Designing a minibinder for a phage head-tail connector protein

The surface our binder covers is built from two helical stretches and nearby loops, and it mixes exposed hydrophobic side chains with positively charged ones. It belongs to the gp6-like phage head-tail connector protein of an unclassified Sulfitobacter.

Here is the target: MEIMDEIAPAVTVEDFLAATHMPEGDAADRFAIEMALSAAEAMVTTATGRPLSERLCRFELPAGWATWSVPVLPVSSVEMVEAQNILGAWVELGAVAVLRDAYSAPVVELVPVTASRLRITVKAGYAENPLPQLRQAVILLAKEWFEAGIAVEDQGKLELSFGALRLIKQVRYRPAAQFGWVG

And here is the starting binder, with 63 residues and four helices: MDAEEFLKKWFMKSPDEEVEFFQEYFPGASPEEIREFIDEIDESDDDDFEAIEELFEAFLESQ

Here is the predicted structure of the unmutated complex.
Amino acid sequence: MEIMDEIAPAVTVEDFLAATHMPEGDAADRFAIEMALSAAEAMVTTATGRPLSERLCRFELPAGWATWSVPVLPVSSVEMVEAQNILGAWVELGAVAVLRDAYSAPVVELVPVTASRLRITVKAGYAENPLPQLRQAVILLAKEWFEAGIAVEDQGKLELSFGALRLIKQVRYRPAAQFGWVG
Amino acid sequence: MDAEEFLKKWFMKSPDEEVEFFQEYFPGASPEEIREFIDEIDESDDDDFEAIEELFEAFLESQ
Repeated sequence: MEIMDEIAPAVTVEDFLAATHMPEGDAADRFAIEMALSAAEAMVTTATGRPLSERLCRFELPAGWATWSVPVLPVSSVEMVEAQNILGAWVELGAVAVLRDAYSAPVVELVPVTASRLRITVKAGYAENPLPQLRQAVILLAKEWFEAGIAVEDQGKLELSFGALRLIKQVRYRPAAQFGWVG
Repeated sequence: MDAEEFLKKWFMKSPDEEVEFFQEYFPGASPEEIREFIDEIDESDDDDFEAIEELFEAFLESQ
């Protein structure tokens, strides 16, 4: 999955300070909180398959599938389908995709195409009011990392606490198995 | 293997990558066996990590 656009944060520094009852701090504290919130949102998004705000997500997949279970929820629309030609260039296809079950278990139905690979761009994530567990997991992780003084640029130091794991477990989206009609 | 460490690494993975993640640690485990274990964890009480760790320890012993 590749995110194709700039994303507004689902949890602002102001939301964070109100929720945690922490003092405002100085500009360096606010920047560190902002960085921790950004990293926590990325982790919770990946871990749950539920982007907290709308974004364009691009996926690359084999061309042989009749249906493709989208690994993110919710999906509001299929924005583009591209096929890779024999020269390796990506060519946009017309009306080859139908979206089903957008808010429960998103599936894209595909017509057969003569290509080695497809690239599908969807608009995914919550337009508003994400599940409470998502926002709470972000706040909890960001607080833990900020208070520990963790440099969030080093992904090897970012760790889920059991508190955040509990929230993630409640809302993890598991896409259905993929089905190919390759013969 | 430490159950706490595995659980934390597992839940950092995207849900669609879970079976592949398990097979890196348990190459002999079938996808069906892994999905069955994941279903057991999903049905467990979210607040009862001792039960979750016991389920994981039982899975380890079956490997």

Nothing here is measured in a laboratory: every structure is predicted, and every effect is judged from the computed interface.

At the start, the binder's first helix sets F11 against target L165, K169 and R172, and M12 against target M43 and L160. Binder E18, D42, D46 and D47 pair with basic target residues. Each step mutates the parent, meaning the best binder so far, and any residue numbered above 63 is the target's.

What happens with F11Q+M12F, in the first helix? Predicted affinity decreases sharply. The variant cannot be placed reliably, so there are no new contacts to read. Glutamine is a polar substitute for a ring lying against target L165 and the carbon stems of K169 and R172, while phenylalanine at 12 may crowd target M43 and L160. Either could be responsible.

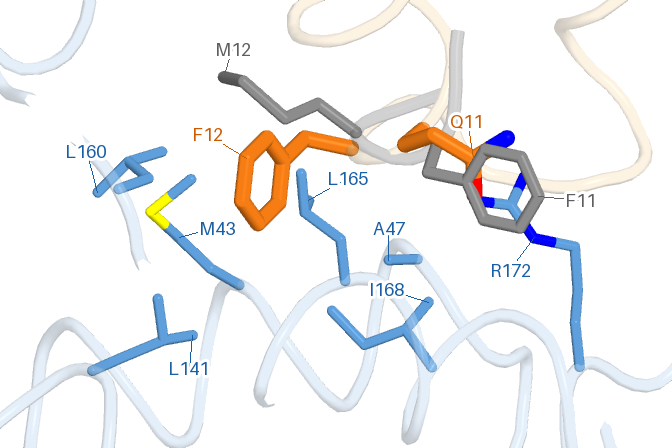
F11Q+M12F near target M43, L160, L165 and R172, with old side chains gray, new ones orange and target residues blue. The close-ups each come from a single predicted structure, whose polar contacts are dashed; the description keeps to bonds found in a majority of the models.

How about P15Q+E18Y, in the first loop and second helix? Predicted affinity decreases. Binder P15 nestles against target A47, T48, R172, Y173 and R174, whereas glutamine offers just a hydrogen bond to the Y173 backbone. Tyrosine at 18 trades salt bridges with R172 and R174 for a hydrogen bond to R172 and contact with V182. Binder F11 and K13 also lose their backbone hydrogen bonds to R172. The new contacts apparently cannot repay the lost fit and charge pairing.

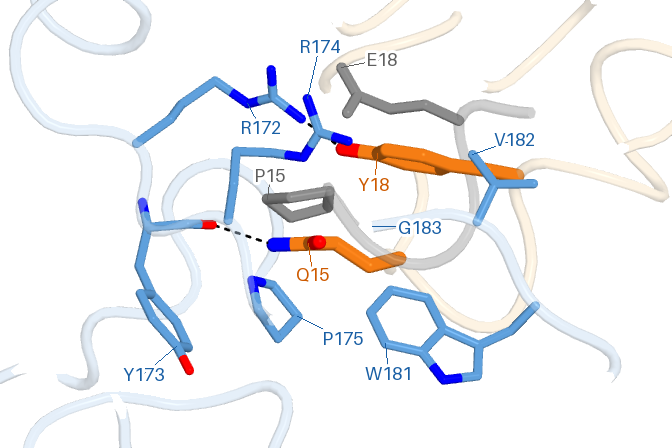
P15Q+E18Y beside target R172, Y173, R174 and V182.

What would you expect from W10E+M12I? There is a large decrease in predicted affinity, and no dependable binding arrangement. Binder W10 only grazes target R172 and R174, so its ring may matter more for the binder's own fold. Branched isoleucine may also sit poorly where flexible M12 meets target M43 and L160.

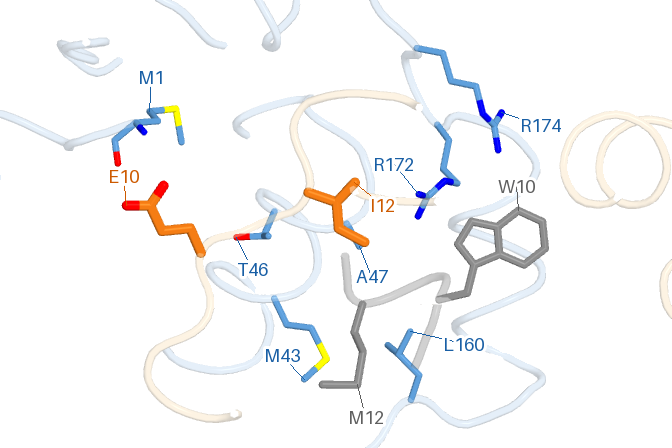
W10E+M12I laid onto the parent's pose, near target M43, L160, R172 and R174.

And M12A+K13S, where the first helix turns into a loop? Predicted affinity increases, and this variant becomes the parent. Alanine gives up methionine's packing and only brushes target T46, A47 and L160, while serine keeps the backbone hydrogen bond to R172. Binder L7 now reaches F162 and E18 lies against R174, although binder D46 and I52 lose packing around K169. Smaller side chains may let the helix settle better, but we cannot credit either mutation alone.

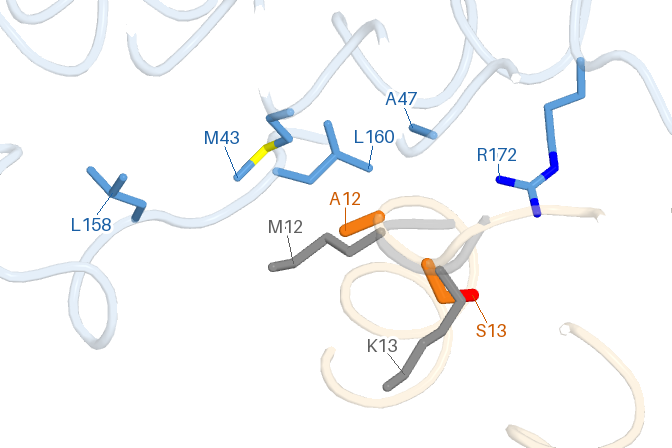
M12A+K13S with target M43, A47, L160 and R172.

Where does F22I+F49H+I52M take us? To an increase in predicted affinity, so all three mutations are carried forward. In the fourth helix, binder I52 hardly reaches target K169, whereas the longer methionine rests on both L165 and K169, a plausible source of the gain. Histidine at 49 keeps the contact with F162 but drops L165, and position 22 has no lasting target contact in either form. Elsewhere, binder D42 and D46 gain contacts with K169, while K8 loses its salt bridge to E159.

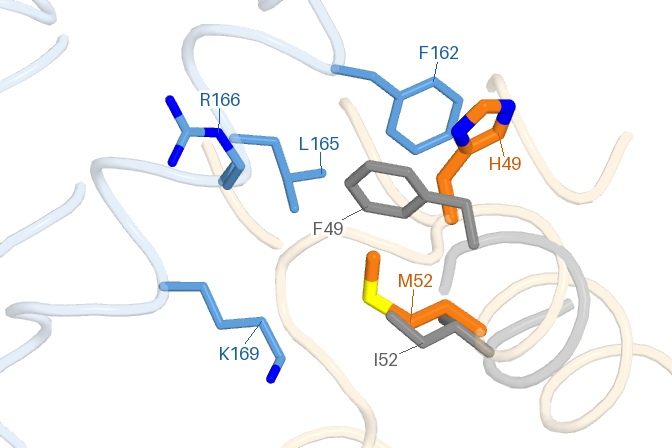
F49H and I52M facing target F162, L165, R166 and K169.

What does L7K+E18K+D42Y do? Predicted affinity decreases steeply, leaving the binder's position uncertain. In the parent, L7 touches target F162, E18 pairs with R172 and R174, and D42, in the third helix, pairs with R174. Removing both acids and pointing a lysine toward arginines probably turns attraction into repulsion, and L7K adds charge at a hydrophobic contact.

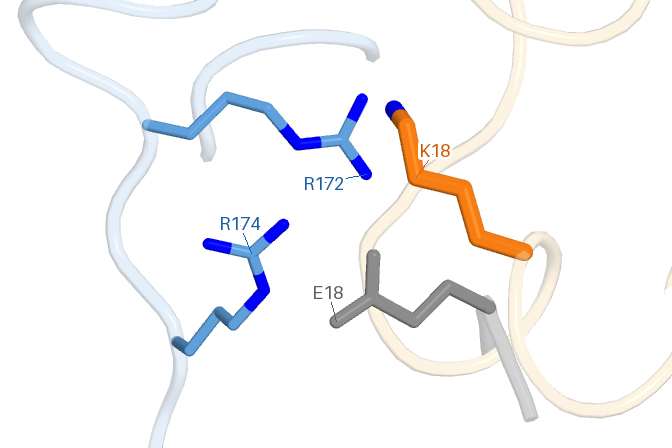
E18K laid onto the parent's pose, beside target R172 and R174.

What if the first helix carries K8A+F11E? The decrease in predicted affinity is large, with no trustworthy complex to inspect. Binder K8 lies along target L160, S161 and F162, a stretch alanine is probably too short to cover. Glutamate at 11 might seem suited to K169 and R172, but it cannot supply the broad nonpolar face that phenylalanine presents to them and to L165.

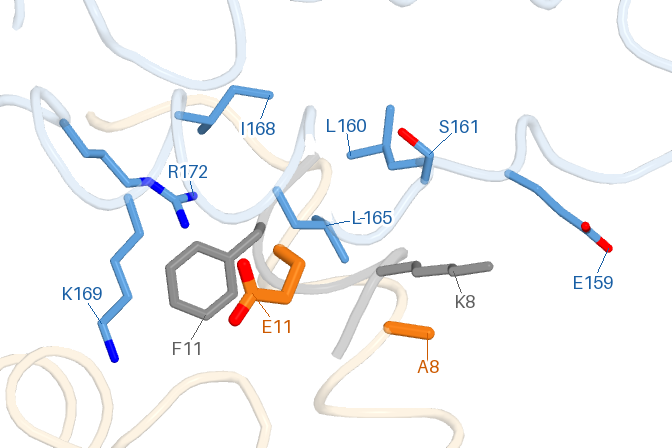
K8A+F11E near target L160, S161, L165, K169 and R172.

How does F11D+D16V+D42N fare? Predicted affinity decreases greatly, and the binder finds no clear seat. Aspartate removes the F11 ring, valine replaces a loop residue touching target P71 and P175, and asparagine neutralizes a partner of R174. The lost ring is a recurring suspect, though the other mutations may contribute.

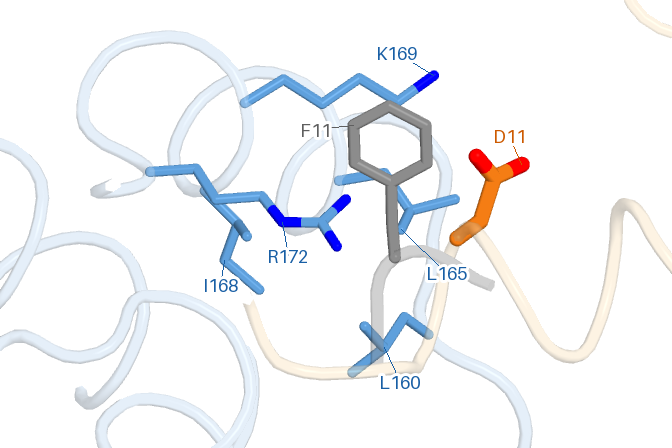
F11D among target L165, I168, K169 and R172.

What about S44D+D46W+D47Q, in the loop before the fourth helix? Predicted affinity decreases sharply, and the new contacts cannot be assigned. In the parent, S44 makes a backbone hydrogen bond to target K169, while D46 and D47 form salt bridges with K169 and R166 respectively. Losing those pairings, or distorting the loop with a bulky tryptophan, could explain the result.

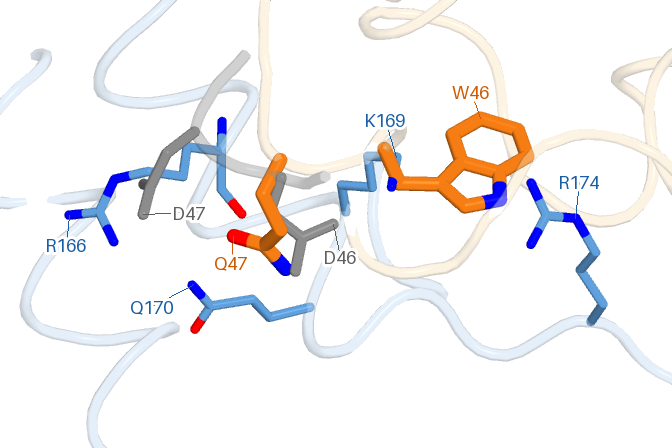
D46W and D47Q laid onto the parent's pose, near target R166, K169 and Q170.

What follows from K8P+F11L+D46V? A large decrease in predicted affinity. Proline at 8 touches target L165 instead of L160 through F162, and may disturb its helix. Leucine at 11 retains L165 and R172 but misses K169, and valine at 46 exchanges the K169 salt bridge for contact with F162. The binder's hold around K169 seems to loosen.

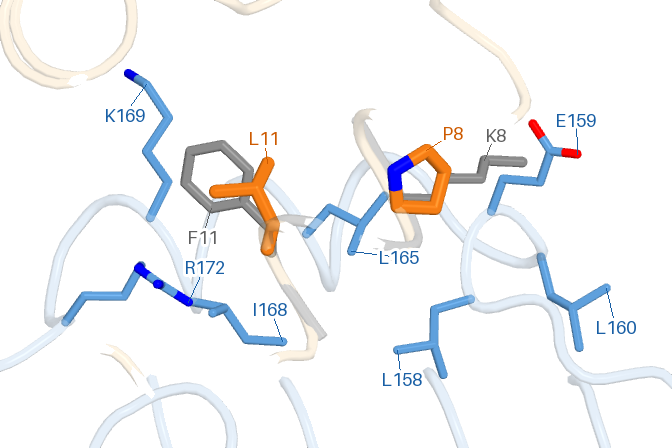
K8P and F11L with target L160, L165, K169 and R172.

What is your guess for S14H+M52W? Predicted affinity decreases. Yet histidine reaches target T46 and P71, hydrogen bonding to the P71 backbone, where serine makes only glancing contacts. Tryptophan adds F162 and R166 to methionine's partners. Binder D47 stops packing against R166, but the contacts alone do not explain the decrease.

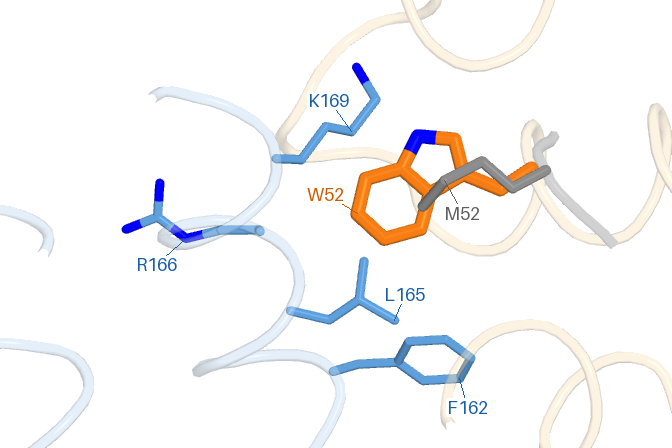
M52W against target F162, L165, R166 and K169.

How does the parent respond to F11L+E18K? Its predicted affinity decreases steeply, and no reliable complex emerges. Leucine offers less surface than the ring that spans target L165, K169 and R172, while lysine replaces the acid paired with R172 and R174. Poorer packing and charge repulsion may both contribute.

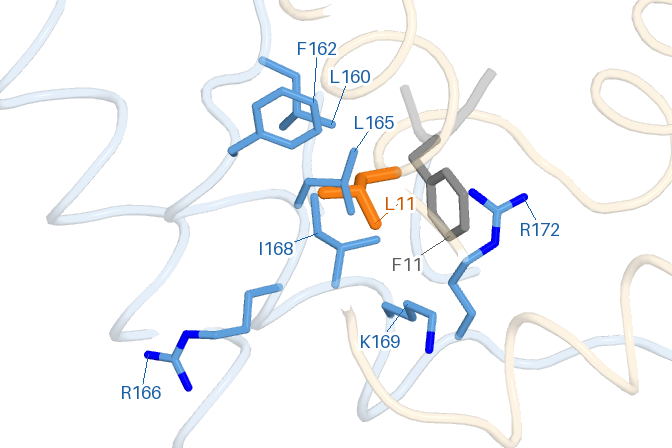
F11L laid onto the parent's pose, near target L165, I168, K169 and R172.

And L7I+D16I+M52W? Predicted affinity decreases. Isoleucine at 7 only skims target F162, and isoleucine at 16 keeps P71 but loses P175. Tryptophan covers F162, L165 and K169, while binder D47 again loses its packing with R166. A second decrease with tryptophan suggests that it is too bulky here, although it is never tested alone.

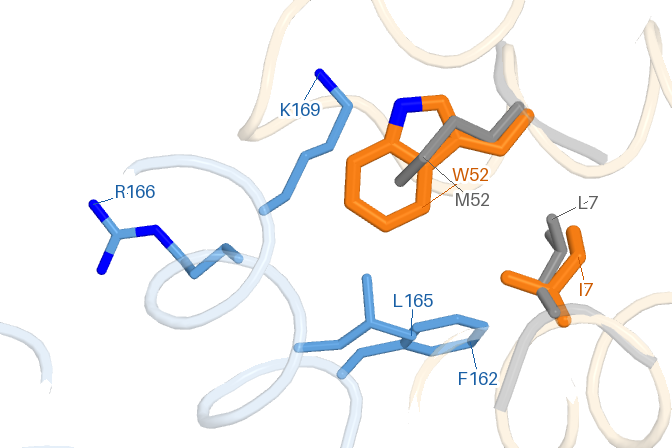
L7I and M52W with target F162, L165, R166 and K169.

What comes of two loop mutations, S13T+D47S? Predicted affinity is about unchanged, and we keep the parent. Threonine makes a backbone hydrogen bond to target R172, which the parent's S13 by now only brushes, and binder I38 gains contact with R174. Serine at 47 gives up the salt bridge to R166. Either that pairing matters little or the gains offset its loss.

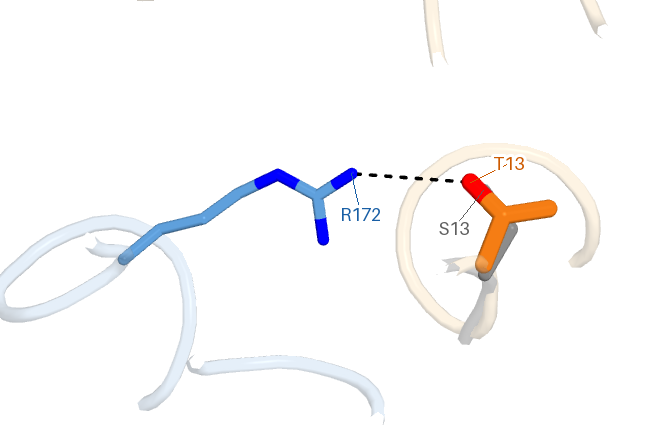
S13T beside target R172.

What would you predict for F11L+H49F+M52I? The decrease in predicted affinity is large. Leucine at 11 again misses target K169, phenylalanine at 49 touches F162 as histidine does, and isoleucine at 52 loses L165 and scarcely reaches K169. Binder L7 and D46 also lose packing. Two of these mutations restore starting residues, so the result may reflect both an earlier gain undone and the missing F11 ring.

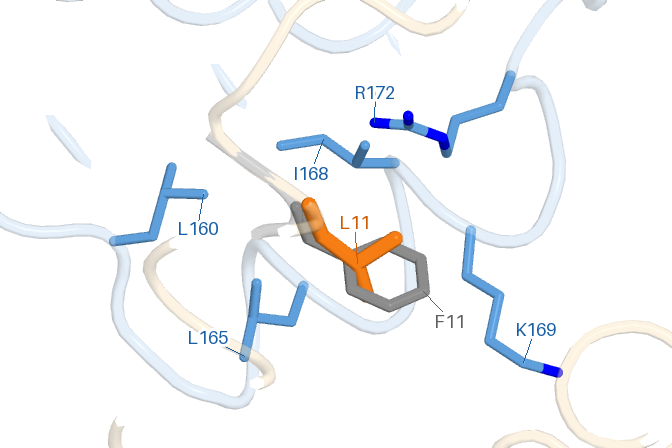
F11L among target L165, I168, K169 and R172.

The best design overall carries M12A+K13S+F22I+F49H+I52M, with a large increase in predicted affinity over the start and a confidently modelled interface.

Here is its sequence: MDAEEFLKKWFASSPDEEVEFIQEYFPGASPEEIREFIDEIDESDDDDHEAMEELFEAFLESQ

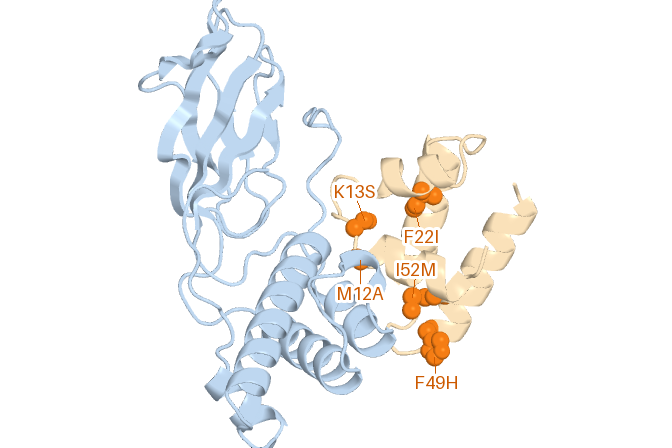
The whole final complex, with the target pale blue, the binder pale orange and the side chains that differ from the start as orange spheres.

So what does this target want from a binder? The predictions favor a nonpolar center bordered by acids. At the center, binder F11 covers target L165, K169 and R172; every variant replacing it fares far worse, though each has other mutations too. Around it, they favor leucine at 7 and a long lysine at 8 along F162, a small residue at 12, proline at 15 against the R172 to R174 loop, and flexible methionine at 52 over L165 and K169. At the border, they favor binder E18, D42 and D46 facing R172, R174 and K169, while D47 appears more negotiable. They argue against reversing or removing those three charges, putting proline in the first helix, and adding bulk at 12 or 52 merely to touch more of the target.